The starting design is a 125-residue nanobody set against the THUMP domain of a tRNA sulfurtransferase from Pseudomonas syringae pv. tomato. Every structure and outcome here comes from computation, and no affinity has been measured.

Target sequence: QGIRDRLSCMPGIANFLQVAEYPLGDMDDVVAKCKLHYADLLPGTMFSVRCKRAGRHDFSSMDVEKYVGSQLRMQCGAAGIELKKPDLVVRMEIRDQRLFVVHDQ

Starting binder: DVQLVESGGGSVQAGGSLRLSCAASGKEPKIKTMGWFRQAPGKEREGVAAGLLGFDITYYADSVKGRFTVSLDNAENTVYLQMNSLKPEDTALYYCAAVGKNPLFMLSPSSYDYWGQGTQVTVSS

Modelled complex:
């Protein structure tokens, strides 16, 4: 079970992104991987989950976002889900059979 | 160990309706996801509809969306499939499937560990 952290600068943005790459597992594995990067940040927050997808999948980004959001709220002590102006956005990308947990640092 | 029992199959004319049910029995593992698959003669088994027990997430194959409804009874570990507006191409052996995890690929047969014996659905034109 490997983790790969990479720093990158997106075009037009001066901020760096940390990206950790994993094999894509089930929904609870996705929650576990998000916790590795976000659990310490979530207590007391109003947050949202954003999942981008590339490739062909038999699931929707919204279903992943709803499930992961519900589990992180319960497991990590967040104050609630906020979609409009969250304190924190838990970001991930799923490309084919790979999961990328993205963190703005 | 988990055993699955399907019921509700039968013959119906095109445009008709059928309701399938499947109950999971056994103590371990705790079932978290159940779904329906179907296989017509000479074809591969394909996912029809599935959902998570205890969480309001369901998913449907495009070919049945709007006509079929999957529902789950978390207390009874039971999944149902309401099939409306049936077409001859819906004719198949319908299988109930279950697994002790919450797969992302709910309509993939490889996501499931437990399978029923199947119940025949025949739709005549």
């Amino acid at each position: 079970q490997g983790i790969r952290d990479r720093l990158s600068c997106m075009p037009g943005i001066a901020n760096f992104l940390q990206v950790a790459e994993y094999p894509l597992g089930d929904m609870d594995d996705v929650v576990a991987k998000c916790k590795l990067h976000y659990a310490d940040l979530l207590p007391g927050t109003m947050f949202s989950v954003r999942c981008k997808r590339a490739g062909r999948h038999d699931f929707s980004s919204m279903d992943v976002e709803k499930y992961v959001g519900s589990q992180l709220r319960m497991q990590c002590g967040a104050a609630g889900i906020e979609l409009k102006k969250p304190d924190l956005v838990v970001r991930m990308e799923i490309r084919d059979q790979r999961l990328f947990v993205v963190h703005d640092q | 160990d988990v055993q699955l029992v399907e019921s509700g199959g039968g013959s119906v004319q095109a445009g008709g309706s059928l309701r399938l049910s499947c109950a999971a029995s056994g103590k371990e593992p705790k079932i978290k996801t159940m779904g329906w698959f179907r296989q017509a003669p000479g074809k591969e088994r394909e996912g029809v509809a599935a959902g998570l027990l205890g969480f309001d997430i369901t998913y449907y194959a495009d070919s049945v969306k709007g006509r079929f409804t999957v529902s789950l009874d978390n207390a009874e570990n039971t999944v149902y499939l309401q099939m409306n507006s049936l077409k001859p191409e819906d004719t198949a052996l319908y299988y109930c499937a279950a697994v002790g995890k919450n797969p992302l690929f709910m309509l993939s047969p490889s996501s499931y560990d437990y399978w029923g014996q199947g119940t025949q659905v025949t739709v005549s034109s």

Residues are numbered sequentially along each chain, without an antibody numbering scheme. In the binder's CDR2, L52, F55 and I57 gather around Y67 on a target helix, while Y59 lies against target loop residues D58 and F59. In CDR3, N102 hydrogen bonds to target D28 and Y67 and pairs backbone to backbone with M27. Binder L104 and F105 rest on a patch formed around target L24 and F59.

Each step applies swaps to the reference, the best design so far, and is judged against it.

## Step 1: L104Y and F105M

Were the binder to take on L104Y and F105M, the predicted result would be a large loss of binding. In the reference, L104 sits against target L24, D26, M27 and F59, and F105 against L24, H57, F59 and Q97. The variant has no reliable pose. Tyrosine adds bulk and methionine gives up a flat ring, but their effects cannot be separated.

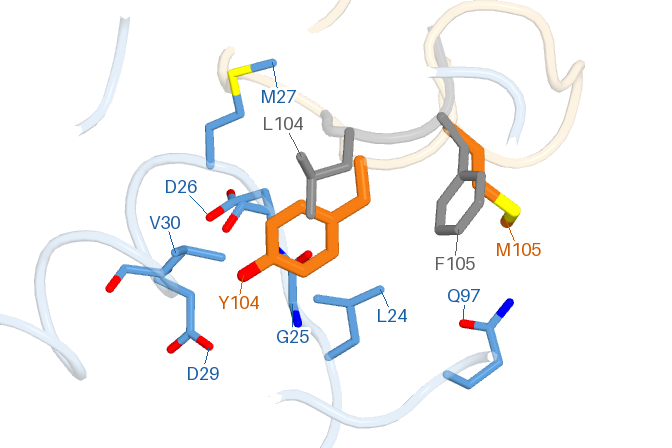
L104Y and F105M laid onto the earlier pose near target L24, M27 and Q97, with old side chains gray, new ones orange and target residues blue. Each close-up shows one of several predicted models, with close polar atoms joined by dashes; only those that persist from model to model count as bonds in the text.

## Step 2: T58Y and L104F

With T58Y and L104F, the binder is predicted to bind the target worse. Binder T58 only grazes target D63, whereas L104 is well surrounded. The variant cannot be placed with confidence. Crowding by a rigid ring at 104 is plausible, though the tyrosine could also contribute.

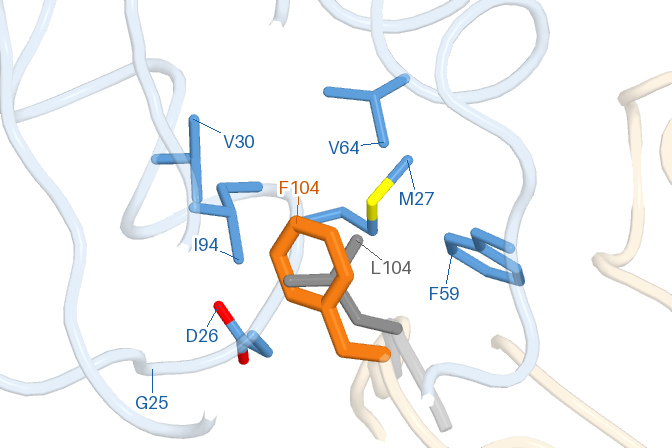
L104F among target M27, V30, F59 and V64.

## Step 3: F55W and I57D

As a result of F55W and I57D, predicted affinity falls sharply. Binder F55 covers target K66, Y67 and S70, and I57 meets D63 and Y67. No dependable pose remains. Aspartate would put a negative charge beside target D63, and tryptophan needs more room, so either could be responsible.

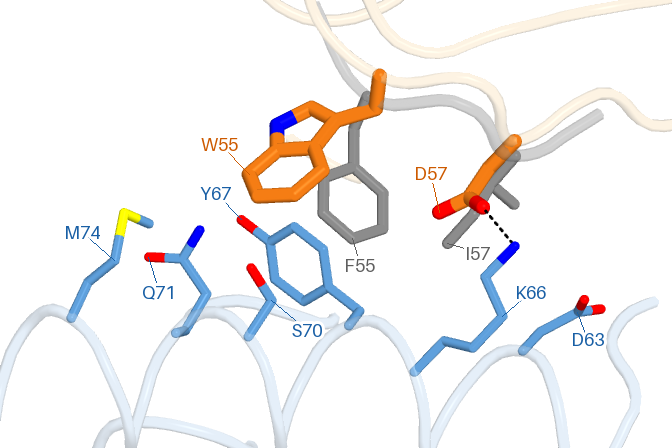
F55W and I57D beside target D63, K66, Y67 and S70.

## Step 4: M106L

Assuming the binder acquires M106L, the complex is expected to be much less stable. Binder M106 only brushes target M27, yet the variant has no settled pose. So small a contact does not explain the loss.

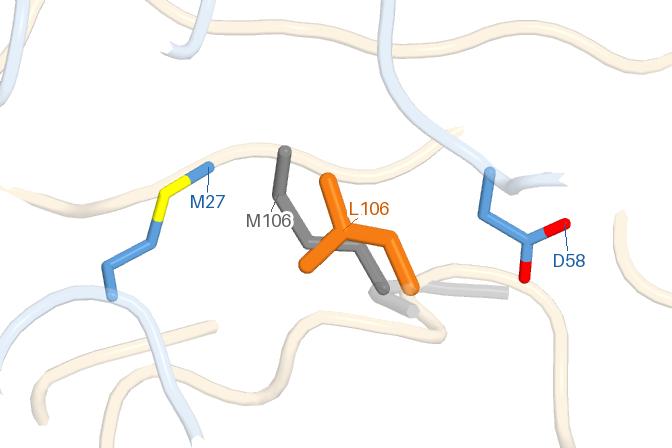
M106L near target M27 and D58.

## Step 5: F105L

Were the binder to take on F105L, the modelled result would be much weaker binding. The reference ring spans target L24, H57, F59 and Q97, and with leucine the pose becomes uncertain. Keeping this side chain hydrophobic is apparently not enough to hold the arrangement.

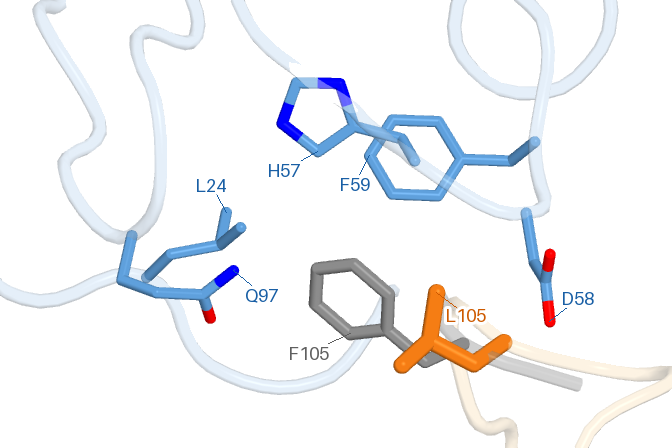
F105L beside target L24, H57, F59 and Q97.

## Step 6: L104R and F105Y

L104R with F105Y makes the binder bind far worse in the prediction. No trustworthy pose replaces the packing of these residues against target L24 and F59. Although target D26 is nearby, arginine would bring a long, charged chain into a largely nonpolar spot. The added hydroxyl at 105 may matter too.

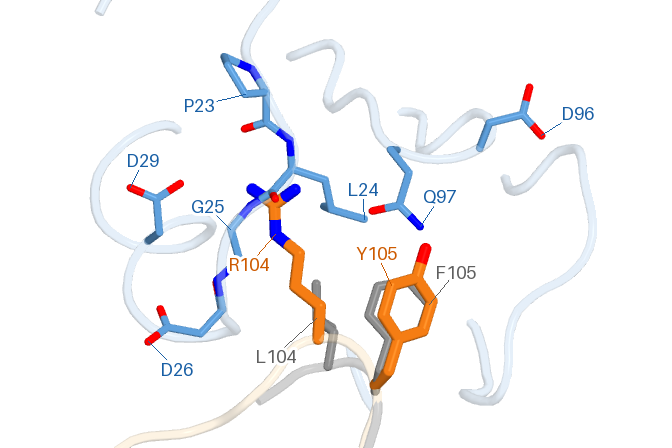
L104R and F105Y laid onto the earlier pose near target L24, D26 and Q97.

## Step 7: F105N and S108R

As a result of F105N and S108R, predicted affinity increases. Binder N105 gives up the ring's contacts with target L24, H57 and Q97, keeps F59, and now both touches D58 and hydrogen bonds to its backbone. Binder R108 reaches lightly to target D58 and Q97, where serine had no steady contact, and N102 gains packing on target M27.

A small amide seems well suited to the exposed backbone of this target loop, and a positive charge to its aspartate, though neither swap is isolated. Both carry forward into the new reference.

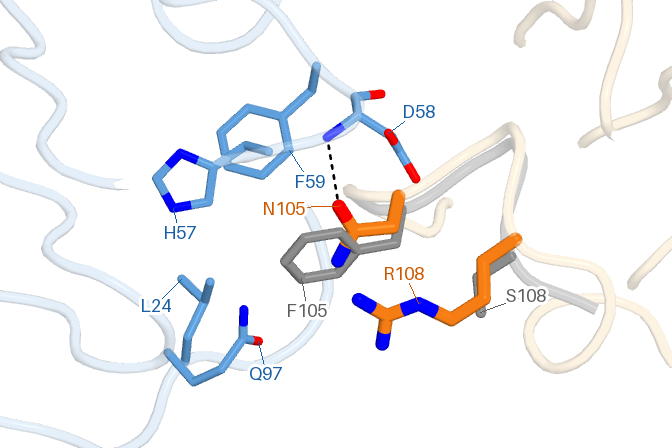
F105N and S108R near target H57, D58, F59 and Q97.

## Step 8: F55Y

Assuming the binder acquires F55Y, the modelled complex is less stable. The ring stays on target Y67, and the tyrosine adds a hydrogen bond to target Q71. The contacts do not account for the decline, although an exposed hydrogen bond may earn little when it only replaces bonds to water.

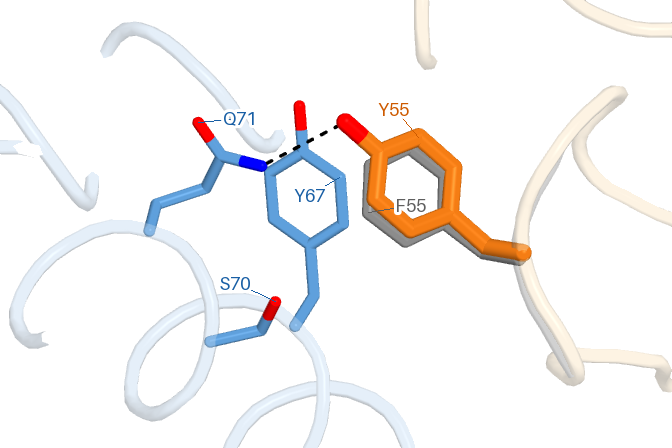
F55Y beside target Y67, S70 and Q71.

## Step 9: K101V and L107V

Were the binder to take on K101V and L107V, a large loss of binding would be expected. Binder K101 skims target D26, L107 skims target D58, and the variant has no credible pose. Losing a positive charge near an aspartate could matter, as could placing two beta-branched residues in CDR3.

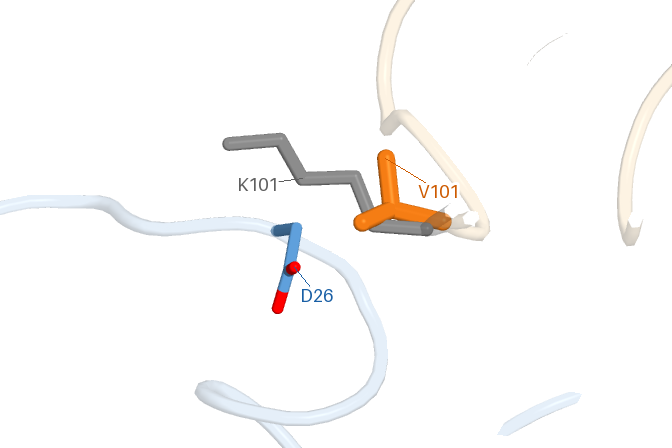
K101V near target D26.

## Step 10: L53I and N105F

With L53I and N105F, the binder is computed to bind far worse. Binder L53 has no steady target contact, while N105 hydrogen bonds to the target D58 backbone, which a phenylalanine side chain cannot do. The pose becomes unreliable. This fits a preference for asparagine in the present loop, but L53I could also disturb CDR2.

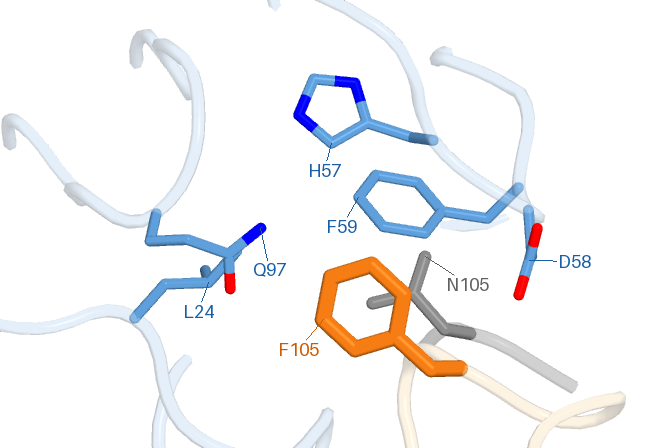
N105F beside target H57, D58 and F59.

## Step 11: L104F and M106L

As a result of L104F and M106L, predicted affinity drops steeply. Binder L104 fills its place among target L24, D26, M27 and F59, while M106 now grazes target D58. The variant cannot be positioned reliably. Both swaps have appeared in earlier losses, so this step cannot assign the cause.

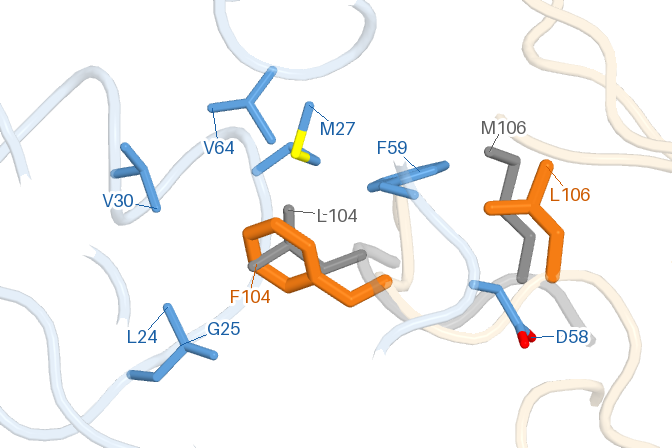
L104F and M106L near target L24, M27, D58 and F59.

## Step 12: M106L and S111N

Assuming the binder acquires M106L and S111N, the complex is predicted to be much more stable. Residue 106 goes from grazing target D58 to forming a backbone-to-backbone hydrogen bond with it. Binder Y59 gains a hydrogen bond to the target H57 backbone, while N105 loses its packing on target D58. Position 111 has no steady contact before or after.

The new bond at 106 uses main-chain atoms, suggesting that CDR3 settles differently against the target loop. M106L fared badly in steps 4 and 11, so any benefit depends on its surroundings, and S111N may contribute indirectly. Both swaps join the reference.

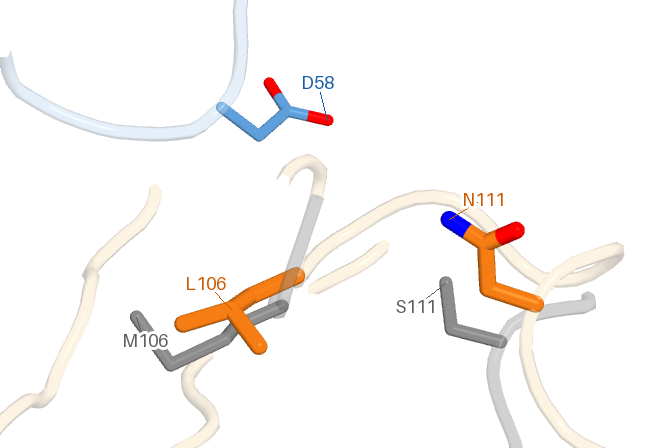
M106L and S111N, shown with target D58.

## Step 13: Y59A and R108I

Were the binder to take on Y59A and R108I, predicted binding would weaken greatly. Binder Y59 loses its hydrogen bond to the target H57 backbone and its packing on D58 and F59. R108, which in this reference forms a salt bridge with target D58 and a hydrogen bond to the R56 backbone, loses both. The replacements only brush D58.

Binder L106 also loses its backbone bond, and L107 its packing on target D58. These contacts appear to support one another, though the share due to each swap is unknown.

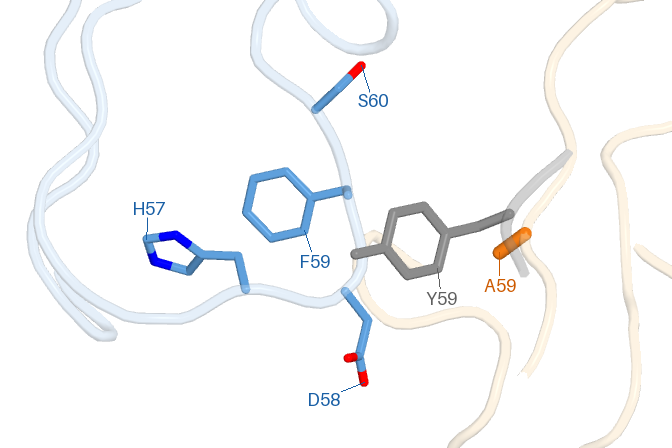
Y59A beside target H57, D58, F59 and S60.

## Step 14: F55Y

On the current reference, F55Y leaves predicted binding about the same. Binder F55 here lies against target K66, Y67 and S70. Tyrosine keeps Y67 and trades the other contacts for a hydrogen bond to target Q71. As in step 8, that bond brings no net gain, and phenylalanine stays.

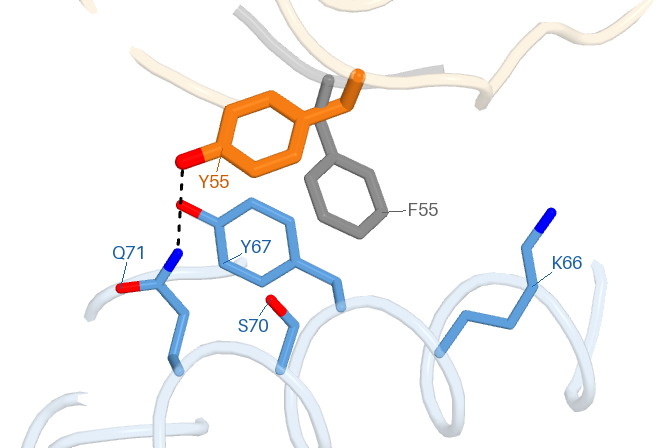
F55Y beside target K66, Y67, S70 and Q71.

## Step 15: L104V

As a result of L104V, computed affinity decreases greatly. No firm pose survives the replacement of the leucine that touches target L24, D26, M27 and F59. Valine is shorter and branches closer to the backbone, so it probably cannot fill the same space. Together with the losses involving larger residues, this suggests a close fit for leucine.

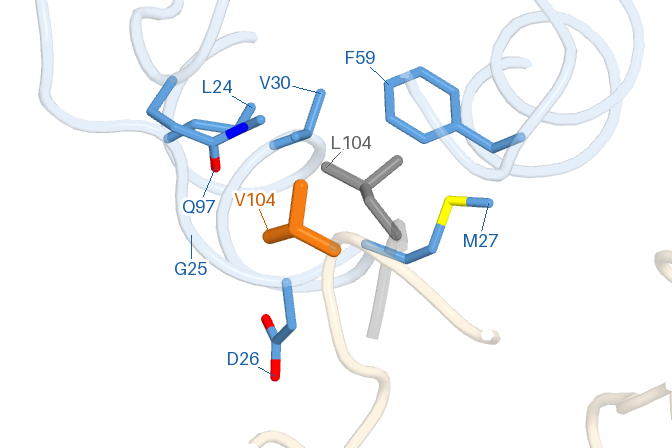
L104V laid onto the earlier pose near target L24, D26, M27 and F59.

## Step 16: F55S and N102P

Assuming the binder acquires F55S and N102P, the predicted complex is far less stable, with no clear pose. Serine removes the ring that covers target K66, Y67 and S70. Proline lacks the side-chain amide with which binder N102 bonds to target D28 and Y67, and its missing backbone NH may upset the pairing with M27. Either loss could be enough.

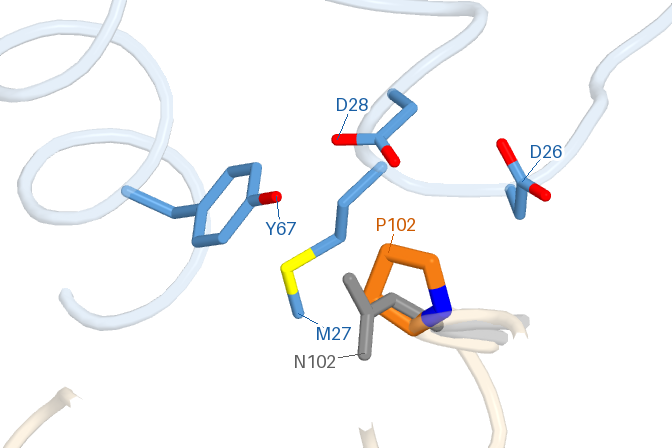
N102P near target D26, M27, D28 and Y67.

## Step 17: L52M

Were the binder to take on L52M, the computed result would be a large loss of binding. Methionine keeps leucine's contact with target Y67 and also reaches target M27, but binder L106 loses its backbone bond to target D58. The longer side chain may shift the binder enough to loosen CDR3 elsewhere.

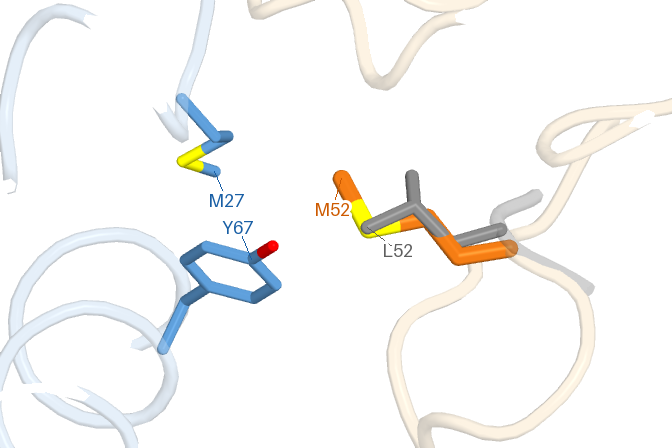
L52M beside target M27 and Y67.

## Step 18: P103L

P103L is predicted to make the binder bind better. Proline and leucine both make only glancing contact with target D26 and M27, so the contacts do not explain the gain. Releasing proline's backbone constraint may help the flanking N102 and L104 settle. The swap is carried forward.

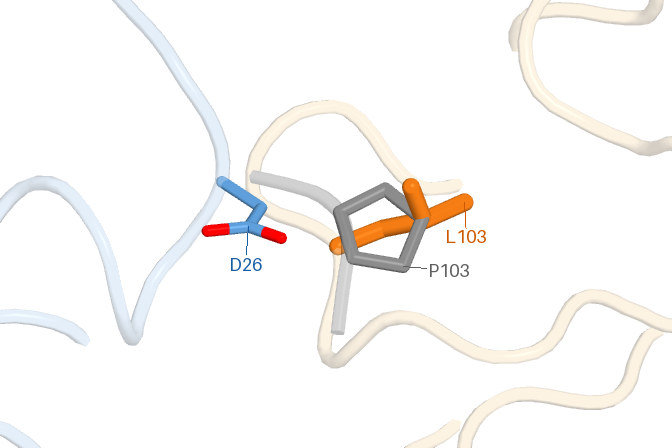
P103L near target D26.

## Step 19: N102T

As a result of N102T, predicted affinity decreases. Threonine keeps the backbone pairing with target M27, the packing on M27 and Y67, and the hydrogen bond to D28. It loses the hydrogen bond to target Y67, suggesting that asparagine's longer amide is better able to bridge both partners.

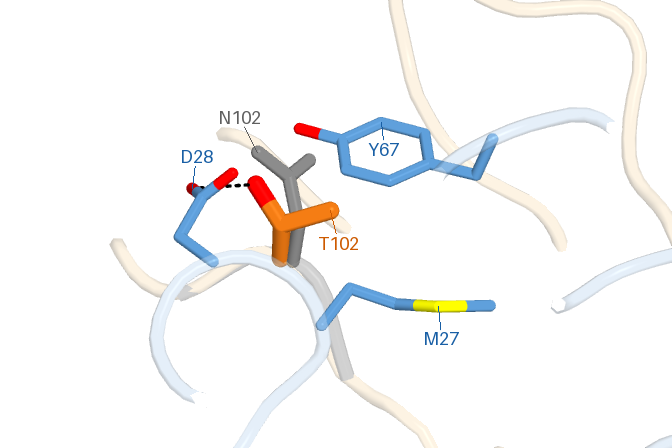
N102T beside target M27, D28 and Y67.

## The final design

The best design is the reference from step 18, carrying P103L, F105N, M106L, S108R and S111N. It is predicted to bind far better than the start, and its interface is modelled with confidence.

Final binder: DVQLVESGGGSVQAGGSLRLSCAASGKEPKIKTMGWFRQAPGKEREGVAAGLLGFDITYYADSVKGRFTVSLDNAENTVYLQMNSLKPEDTALYYCAAVGKNLLNLLRPSNYDYWGQGTQVTVSS

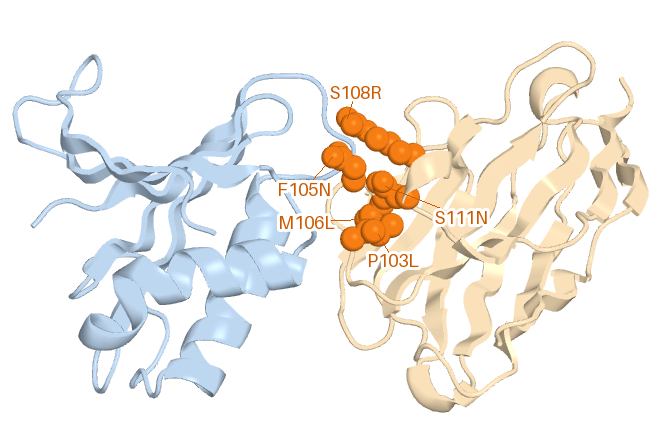
The final complex, with the target pale blue, the binder pale orange and side chains that differ from the start as orange spheres.

## What this target wants

At the target's L24, M27 and F59 patch, the predictions favor leucine at binder position 104. Beside it they favor asparagine at 102, bonding to target D28 and Y67 while its backbone pairs with M27, and leucine over proline at 103. Around target Y67, the preferred binder keeps the nonpolar L52, F55 and I57.

Along the target loop from R56 to F59, the predictions favor polar contacts backed by packing. Binder N105 and the L106 backbone bond to the D58 backbone, R108 supplies a salt bridge to D58 and a bond to the R56 backbone, and Y59 and L107 rest against the loop. This support comes from paired swaps, and L106 is favored only in a design that also has N105, R108 and N111.

The predictions argue against resizing binder 104, shortening 102 or lengthening 52, and less directly against an acid at 57 near target D63. They do not reward extra contacts for their own sake: reaching target Q71 from position 55 or target M27 from position 52 brings no predicted gain.